# Shaping a minibinder against a ChsH2 OB-fold protein

Our target is a ChsH2 C-terminal OB-fold domain-containing protein from Actinomycetota, or possibly one domain of it. The site we are looking at spans several beta strands and their neighboring loops.

Here is the target: MSKNRIPAADGMFTMDFENPQLIGGRSKSTGSYYFPKDLSGSDPAGGTCEDREEVFLSTVGTIWSYTTASYPPALPYQIVEPFEPFVISAVELEKENIVVCGQMMPGIDVGDINVGTKVKLALDVLYEDEENEHIVWKWDLL

And here is the starting minibinder, 66 residues long: HRYIQVVFFVGGRLYTFRFRNGKSESDKEELRELLEEMLDTFDDEEISEEIKESYLKFLDRILERN

This is the structural model for those sequences.
Amino acid sequence: MSKNRIPAADGMFTMDFENPQLIGGRSKSTGSYYFPKDLSGSDPAGGTCEDREEVFLSTVGTIWSYTTASYPPALPYQIVEPFEPFVISAVELEKENIVVCGQMMPGIDVGDINVGTKVKLALDVLYEDEENEHIVWKWDLL
Amino acid sequence: HRYIQVVFFVGGRLYTFRFRNGKSESDKEELRELLEEMLDTFDDEEISEEIKESYLKFLDRILERN
């Protein structure tokens, strides 16, 4: 019996695994894009949350920067040595002129990507607890 | 000029900032300290020290490109 799938954060992305979308905002007065839609602390000249309409953002972007991370060995993980690093990419959405960070999908390593690699939005499990799988966006090779 | 909006989603917690190219070193250090404070709220079982360091280094790389 599989656990329920819930978003790890409300209101930031849709839960359609076949066609996921990031939920952003677009300022009516300036045309600037924001993610999340309600991002505070924006440049005052760029408007406020009150003038933003909800929009779905581009699902294809370009790796602008990336890094690797590895999990340290721990007692429950002693059979996996060394741990596979995972990749975190800062992905530029050209239309929106914003950068959205996320993990790359499992199995993608640094040798599979470069600055400029095109990627597409995906959903995957970020973590699970006793009741739920908590879903987050990730980036996949196009 | 260009604004870069960065969203880290780490262990179910959100770190978001927006900056303009050419931020001062003190502004960059403040952003680093804010991320560090957020990461310090995780238990070691939730996020290892190595993962925390990876996010801090990633922030540095992002800030240095601008």

Every structure and binding outcome here is a computed prediction, not a measurement. The starting design has no reliable placement on the target. Each variant makes substitutions in the running best, the best binder so far.

## Leucine in place of Tyr55

Grafting this leucine onto the binder's second helix loosens its predicted grip. We trade an aromatic ring and its hydroxyl for a smaller hydrophobic group, but neither design docks convincingly, so we have no contacts to explain the loss.

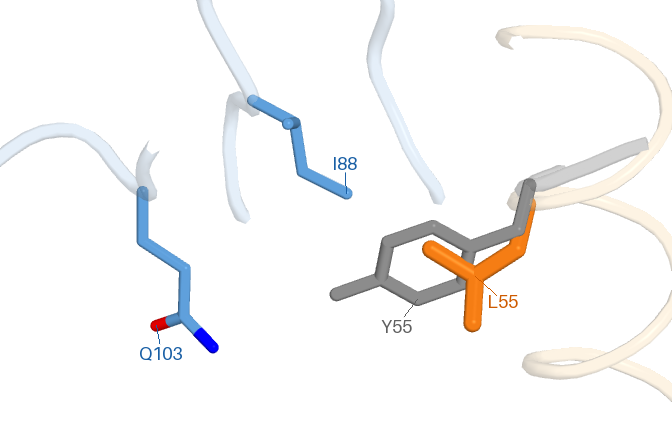
Leucine (orange) in place of binder Tyr55 (gray), with target Ile88 and Gln103 (blue). In every panel, a dashed line is a polar contact in that particular model; some don't hold up in repeat predictions, and the text doesn't count them.

## Phenylalanine in place of Arg65, leucine in place of Asn66

With Phe65 and Leu66 at its C-terminus, the binder is expected to bind less readily. The end of the second helix and its tail become greasier, yet no dependable pose appears. We keep the starting design.

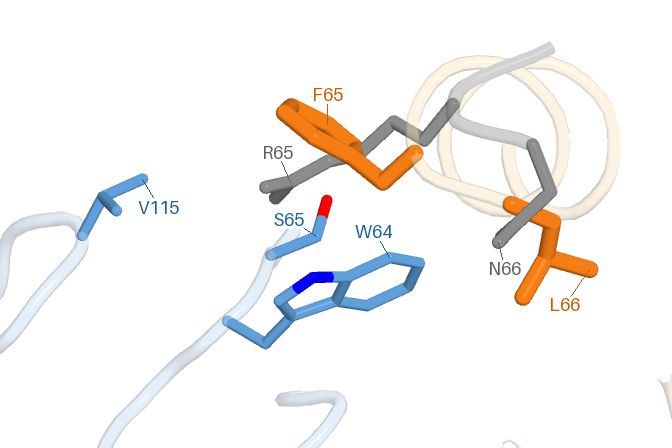
Phenylalanine and leucine in place of binder Arg65 and Asn66, with target Trp64, Ser65 and Val115.

## Valine in place of Gln5, proline in place of Gly12

With Val5 in the first strand and Pro12 in a loop, predicted binding deteriorates. Valine removes a hydrogen-bonding side chain, and proline restricts a flexible backbone. Either could hurt, but the placement remains uncertain and we cannot separate them.

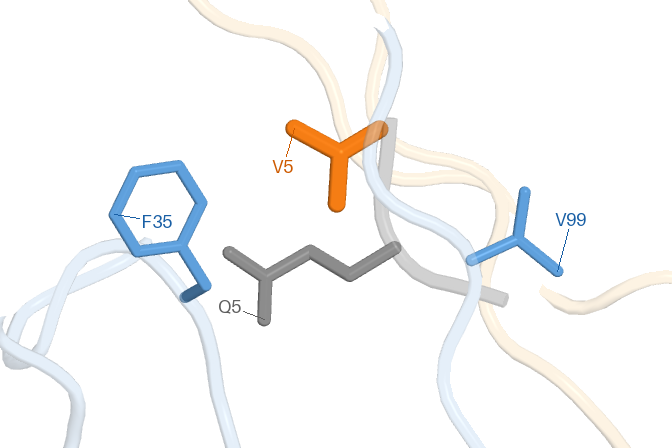
Valine in place of binder Gln5, with target Phe35 and Val99, the old binder laid onto the new pose.

## Leucine in place of Ile4, tyrosine in place of Ser54

If you put Leu4 in the first strand and Tyr54 in the second helix, modelled binding goes down. One substitution reshapes a hydrophobic side chain, and the other adds considerable bulk. Without a trustworthy complex, the cause stays open.

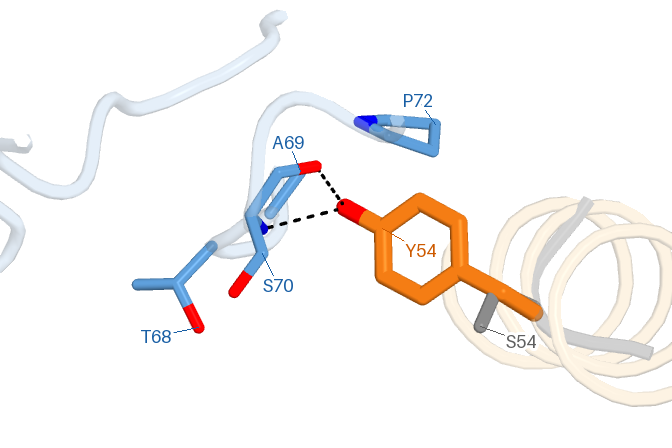
Tyrosine in place of binder Ser54, with target Thr68, Ala69, Ser70 and Pro72, the old binder laid onto the new pose.

## Leucine in place of Ile4, leucine in place of Phe58

As for pairing Leu4 with Leu58 in the second helix, predicted binding improves, and we carry both forward. Now we have a credible pose. Binder Leu4 rests against target Trp64, while binder Leu58 nestles among target Ser65, Tyr66, Ile88, Ala90 and Cys101. Leucine may fit there better than a broad phenyl ring, although that substitution is never tested alone.

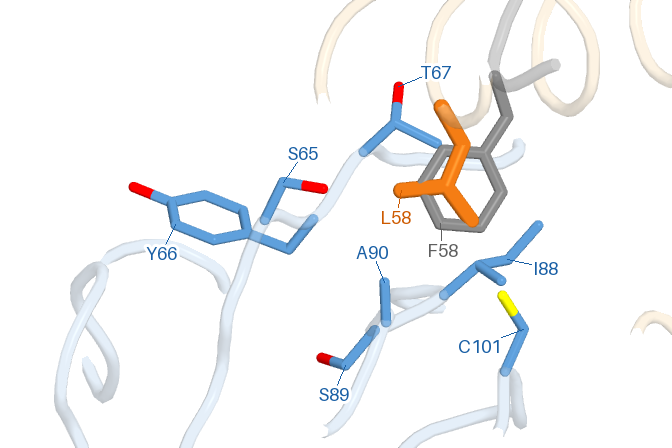
Leucine in place of binder Phe58, with target Ser65, Tyr66, Ile88, Ala90 and Cys101.

## Isoleucine in place of Arg18, glutamine in place of Asn66

We can flag Ile18 with Gln66 as a predicted affinity gain, and both stay. In the binder's second strand, Arg18 offers a salt bridge to target Asp43, a hydrogen bond to the target's Tyr33 backbone and packing against its Tyr34. Isoleucine merely grazes target Leu39 and Pro44.

The binder's tail gives up a faint contact with target Trp64, which binder Ile62 now packs against. Perhaps the binder seats better overall, even without the salt bridge.

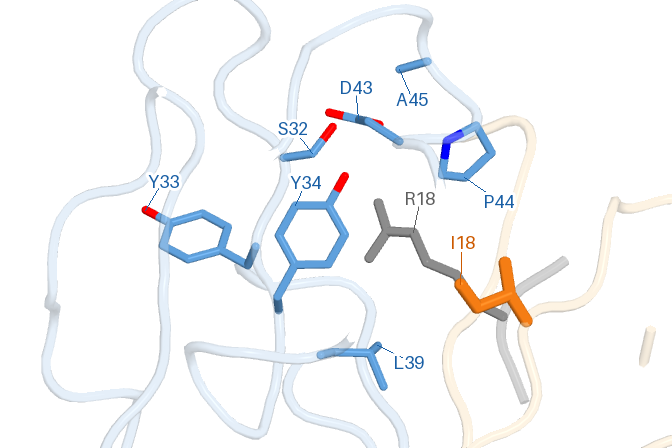
Isoleucine in place of binder Arg18, with target Tyr33, Tyr34, Leu39, Asp43 and Pro44.

## Serine in place of His1, valine in place of Leu14, glutamate in place of Ile51

Grafting these three onto the running best improves its modelled grip, so we keep them. The binder's first residue stops brushing target Asn97. In its second strand, Val14 retains target Met12 and Pro36 and adds Trp137, while binder Thr16 gains a hydrogen bond to the target's Phe35 backbone. In the second helix, Glu51 keeps target Tyr71 but loses Phe86. The smaller valine may let the strand settle closer, though the credit belongs to the set.

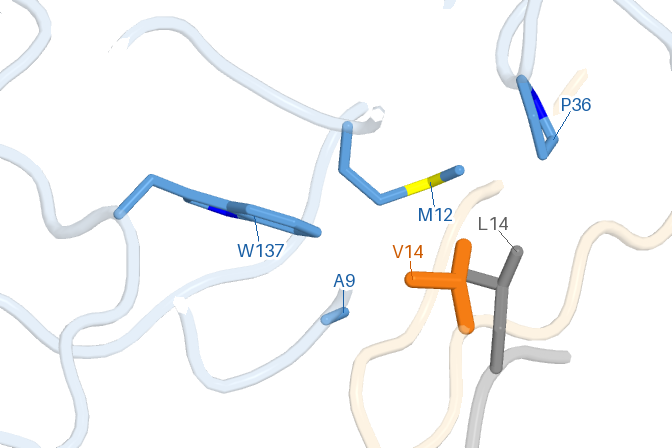
Valine in place of binder Leu14, with target Ala9, Met12, Pro36 and Trp137.

## Lysine in place of Arg61

With Lys61 in its second helix, the binder is predicted to bind more readily, and lysine stays. The positive charge and the hydrogen bond to the target's Tyr66 backbone survive, while packing against target Thr67 disappears. A slimmer tip may be easier to accommodate, but the contacts alone don't explain the gain.

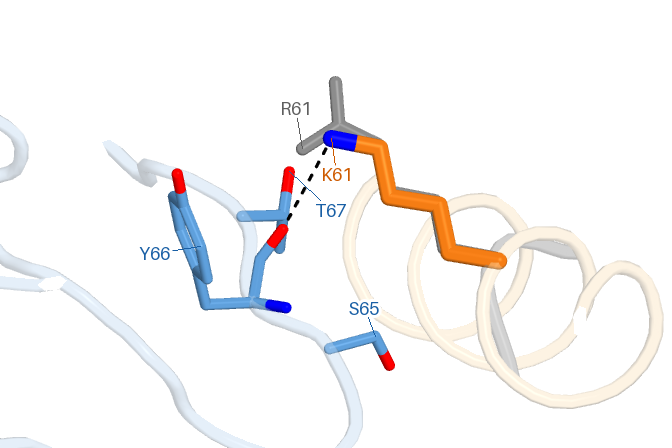
Lysine in place of binder Arg61, with target Ser65, Tyr66 and Thr67.

## Isoleucine in place of Val7, aspartate in place of Glu46, lysine in place of Arg65

With Ile7, Asp46 and Lys65, computed binding deteriorates sharply, and the pose becomes unreliable. Look at what the running best has here. Its first-strand Val7 pairs backbones with target Val99 and Cys101 and packs against target Phe35 and Val100. Its loop residue Glu46 skims target Ala74, and its Arg65 lies against target Trp64, hydrogen bonding to that backbone. Crowding the strand or losing arginine's flat tip could explain why such conservative substitutions cost so much.

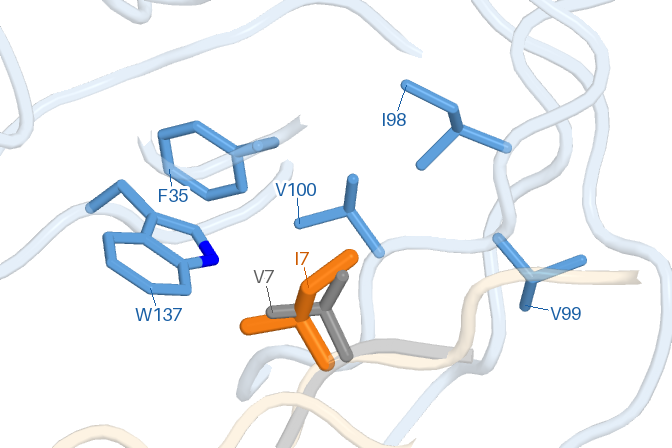
Isoleucine in place of binder Val7, with target Phe35, Ile98, Val99, Val100 and Trp137.

## Isoleucine in place of Val6

If you put Ile6 in the first strand, predicted binding goes up, giving a new running best. Valine packs against target Val99, whereas isoleucine only brushes Val99 and Cys101. Elsewhere, binder Ile18 settles onto target Pro44, so the benefit may come indirectly, through a small shift in seating.

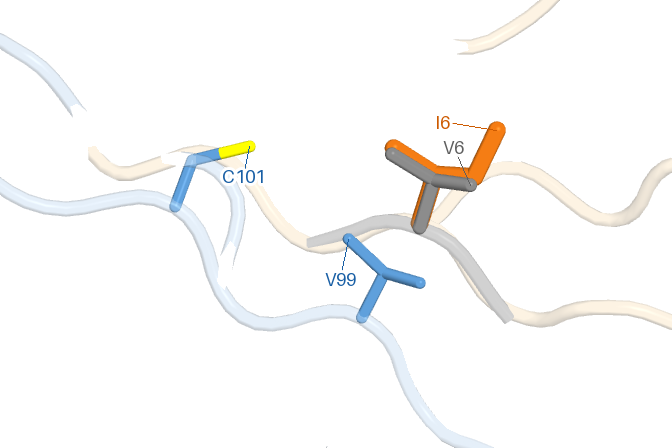
Isoleucine in place of binder Val6, with target Val99 and Cys101.

## Isoleucine in place of Glu45

On the matter of Ile45, in a binder loop, predicted binding suffers badly. A glancing contact with target Leu75 vanishes. Farther away, binder Val7 loses target Val100, and binder Ile18 loses target Pro44. Replacing a charge with a branched hydrophobic group may disturb the loop and shift the strands.

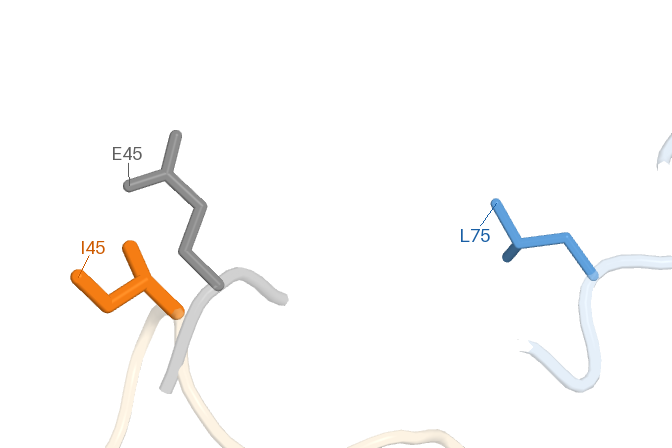
Isoleucine in place of binder Glu45, with target Leu75.

## Asparagine in place of Glu50

We can flag Asn50, in the second helix, as making little difference to predicted affinity. Both side chains just skim target Ser70 and Tyr71, suggesting that the charge matters little here. The running best keeps glutamate.

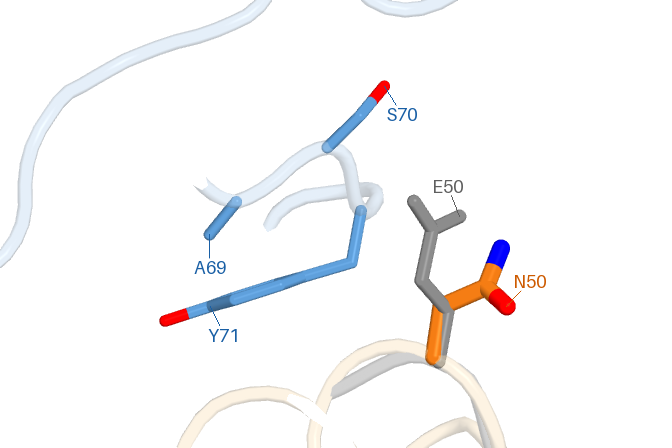
Asparagine in place of binder Glu50, with target Ala69, Ser70 and Tyr71.

## Methionine in place of Leu4, glutamine in place of Phe8, alanine in place of Ile62

Grafting this trio onto the running best greatly loosens its predicted grip and leaves no convincing pose. Beforehand, the binder's first-strand Leu4 and Phe8 cover target Val99 and Cys101, respectively. Its helical Ile62 packs against target Trp64 and Ala90, with a backbone hydrogen bond to Trp64. Disrupting hydrophobic packing on both strand and helix is a plausible cause, but we cannot apportion it.

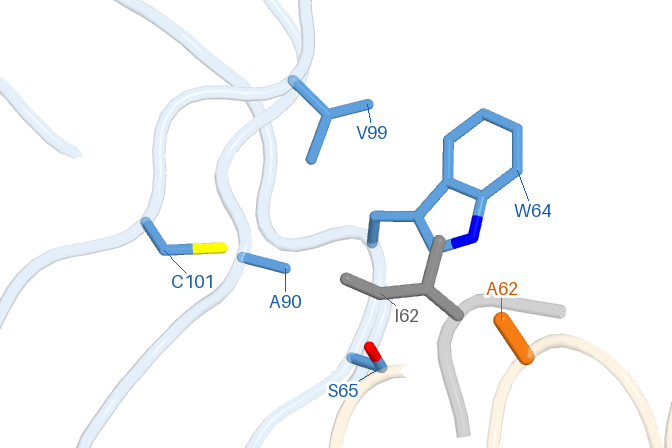
Alanine in place of binder Ile62, with target Trp64, Ala90, Val99 and Cys101, the variant laid onto the earlier design's pose.

## Glutamine in place of Tyr3, valine in place of Ile6, alanine in place of Thr16, isoleucine in place of Glu51

With these four substitutions, the binder is expected to bind far less readily. Its first-strand Gln3 keeps a backbone hydrogen bond to target Asn97 but loses target Pro44. Its Ala16 still meets target Leu39 but has no hydroxyl for the target's Phe35 backbone. The two reversions, Val6 and Ile51, pack against target Val99 and Phe86, respectively, with Ile51 leaving target Tyr71.

New contacts form elsewhere, but apparently cannot offset these losses and reduced packing against target Val100, Leu126 and Trp137.

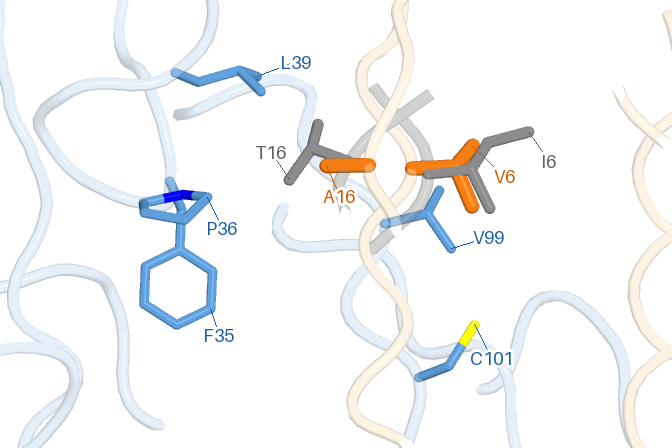
Alanine and valine in place of binder Thr16 and Ile6, with target Phe35, Leu39, Val99 and Cys101.

## Methionine in place of Lys61, isoleucine in place of Arg65

With Met61 and Ile65 in the second helix, modelled binding falls below the running best. They pack against target Ser65 and Trp64, respectively, but the side-chain hydrogen bonds to the target's Tyr66 and Trp64 backbone are gone. Binder Ile62 loses its hydrogen bond too. Despite some new contacts elsewhere, this edge seems to prefer polar partners.

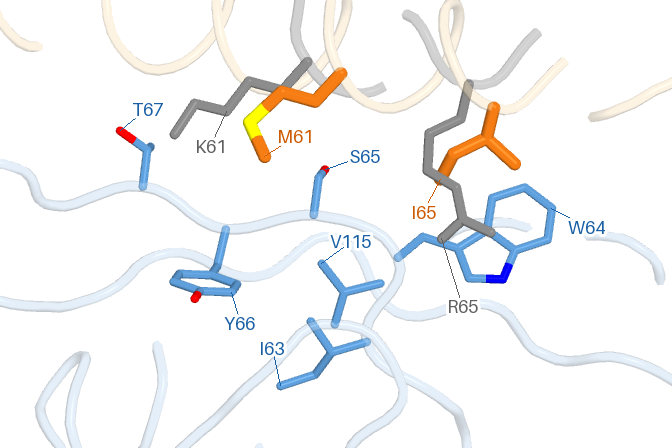
Methionine and isoleucine in place of binder Lys61 and Arg65, with target Trp64, Ser65, Tyr66 and Val115.

## Threonine in place of Glu51

If you put Thr51 in the second helix, predicted binding goes down. Threonine makes no stable target contact, perhaps because it is too short to reach target Tyr71 as glutamate does. The helix gains contacts with target Ser65, Thr68 and Ile88, but binder Val7 loses target Val100.

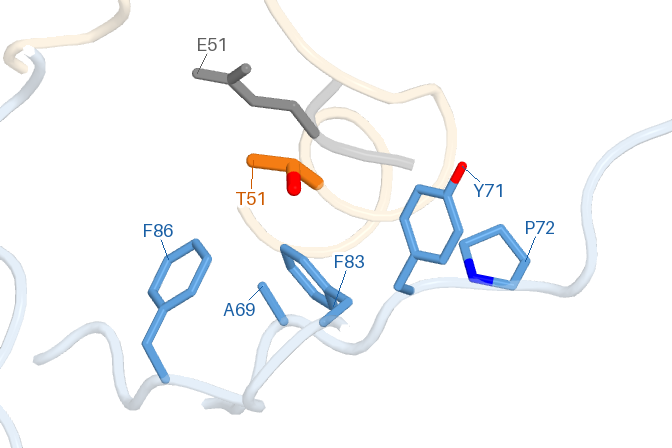
Threonine in place of binder Glu51, with target Ala69, Tyr71 and Phe86.

## Leucine in place of Phe17, arginine in place of Leu34, threonine in place of Ser54, glutamate in place of Lys57

As for this combination, predicted binding improves, and we keep all four. Binder positions 17, in the second strand, and 34, in the first helix, make no lasting target contact before or after. In the second helix, Thr54 exchanges several faint contacts for packing against target Tyr71, and Glu57 turns a light touch on target Thr67 into a hydrogen bond.

Binder Leu58 leaves target Ile88 and Ala90, binder Tyr55 picks up that Ile88, and binder Leu58 and Lys61 engage target Ser65. The helix may sit better, though no single substitution can claim the gain.

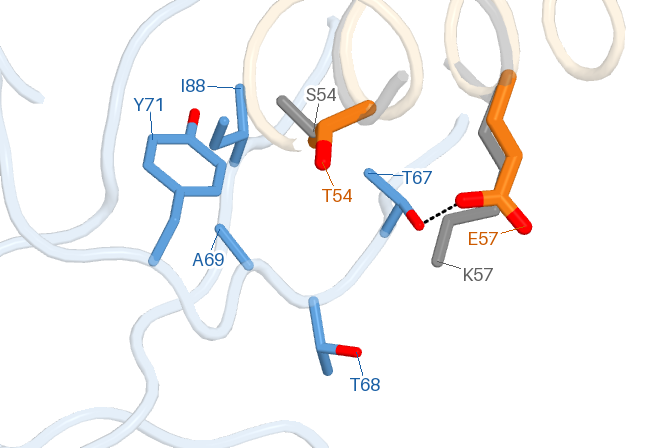
Threonine and glutamate in place of binder Ser54 and Lys57, with target Thr67, Tyr71 and Ile88.

## What this target wants

That variant is our best overall, with a confidently modelled interface and far better predicted binding than the start.

Here is its sequence: SRYLQIVFFVGGRVYTLIFRNGKSESDKEELRERLEEMLDTFDDEEISEEEKETYLELLDKILERQ

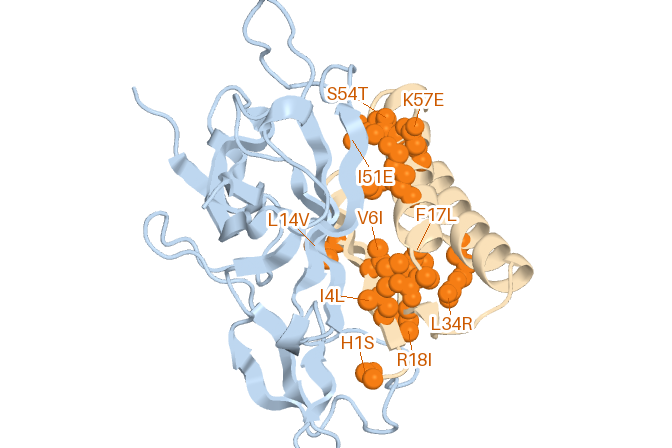
The final complex, with the target pale blue, the binder pale orange and side chains that differ from the start as orange spheres.

The predictions favor a binder strand that pairs with the target's Val99 to Cys101 backbone through Gln5 and Val7. Around that pairing, they favor aromatic or aliphatic side chains at binder Tyr3, Leu4, Ile6, Phe8 and Phe9. The neighboring strand supplies a compact Val14 for target Met12, Pro36 and Trp137, a Thr16 hydroxyl for the target's Phe35 backbone, and Ile18 for target Leu39.

Along the binder's second helix, they favor aliphatic Leu58 and Ile62 against the target's Trp64 to Thr67 stretch, with hydrogen bonds from binder Glu57, Lys61 and Arg65. Binder Glu51 and Thr54 provide packing against target Tyr71.

They argue against making binder Glu45 hydrophobic, shortening Glu51 to threonine, or stripping the polar tips from Lys61 and Arg65 together. Combinations that enlarge Val7, remove the Thr16 hydroxyl, or give up Phe8 and Ile62 also fare poorly. In these models, the target wants closely fitted hydrophobic packing, bordered by polar groups that meet its exposed backbone.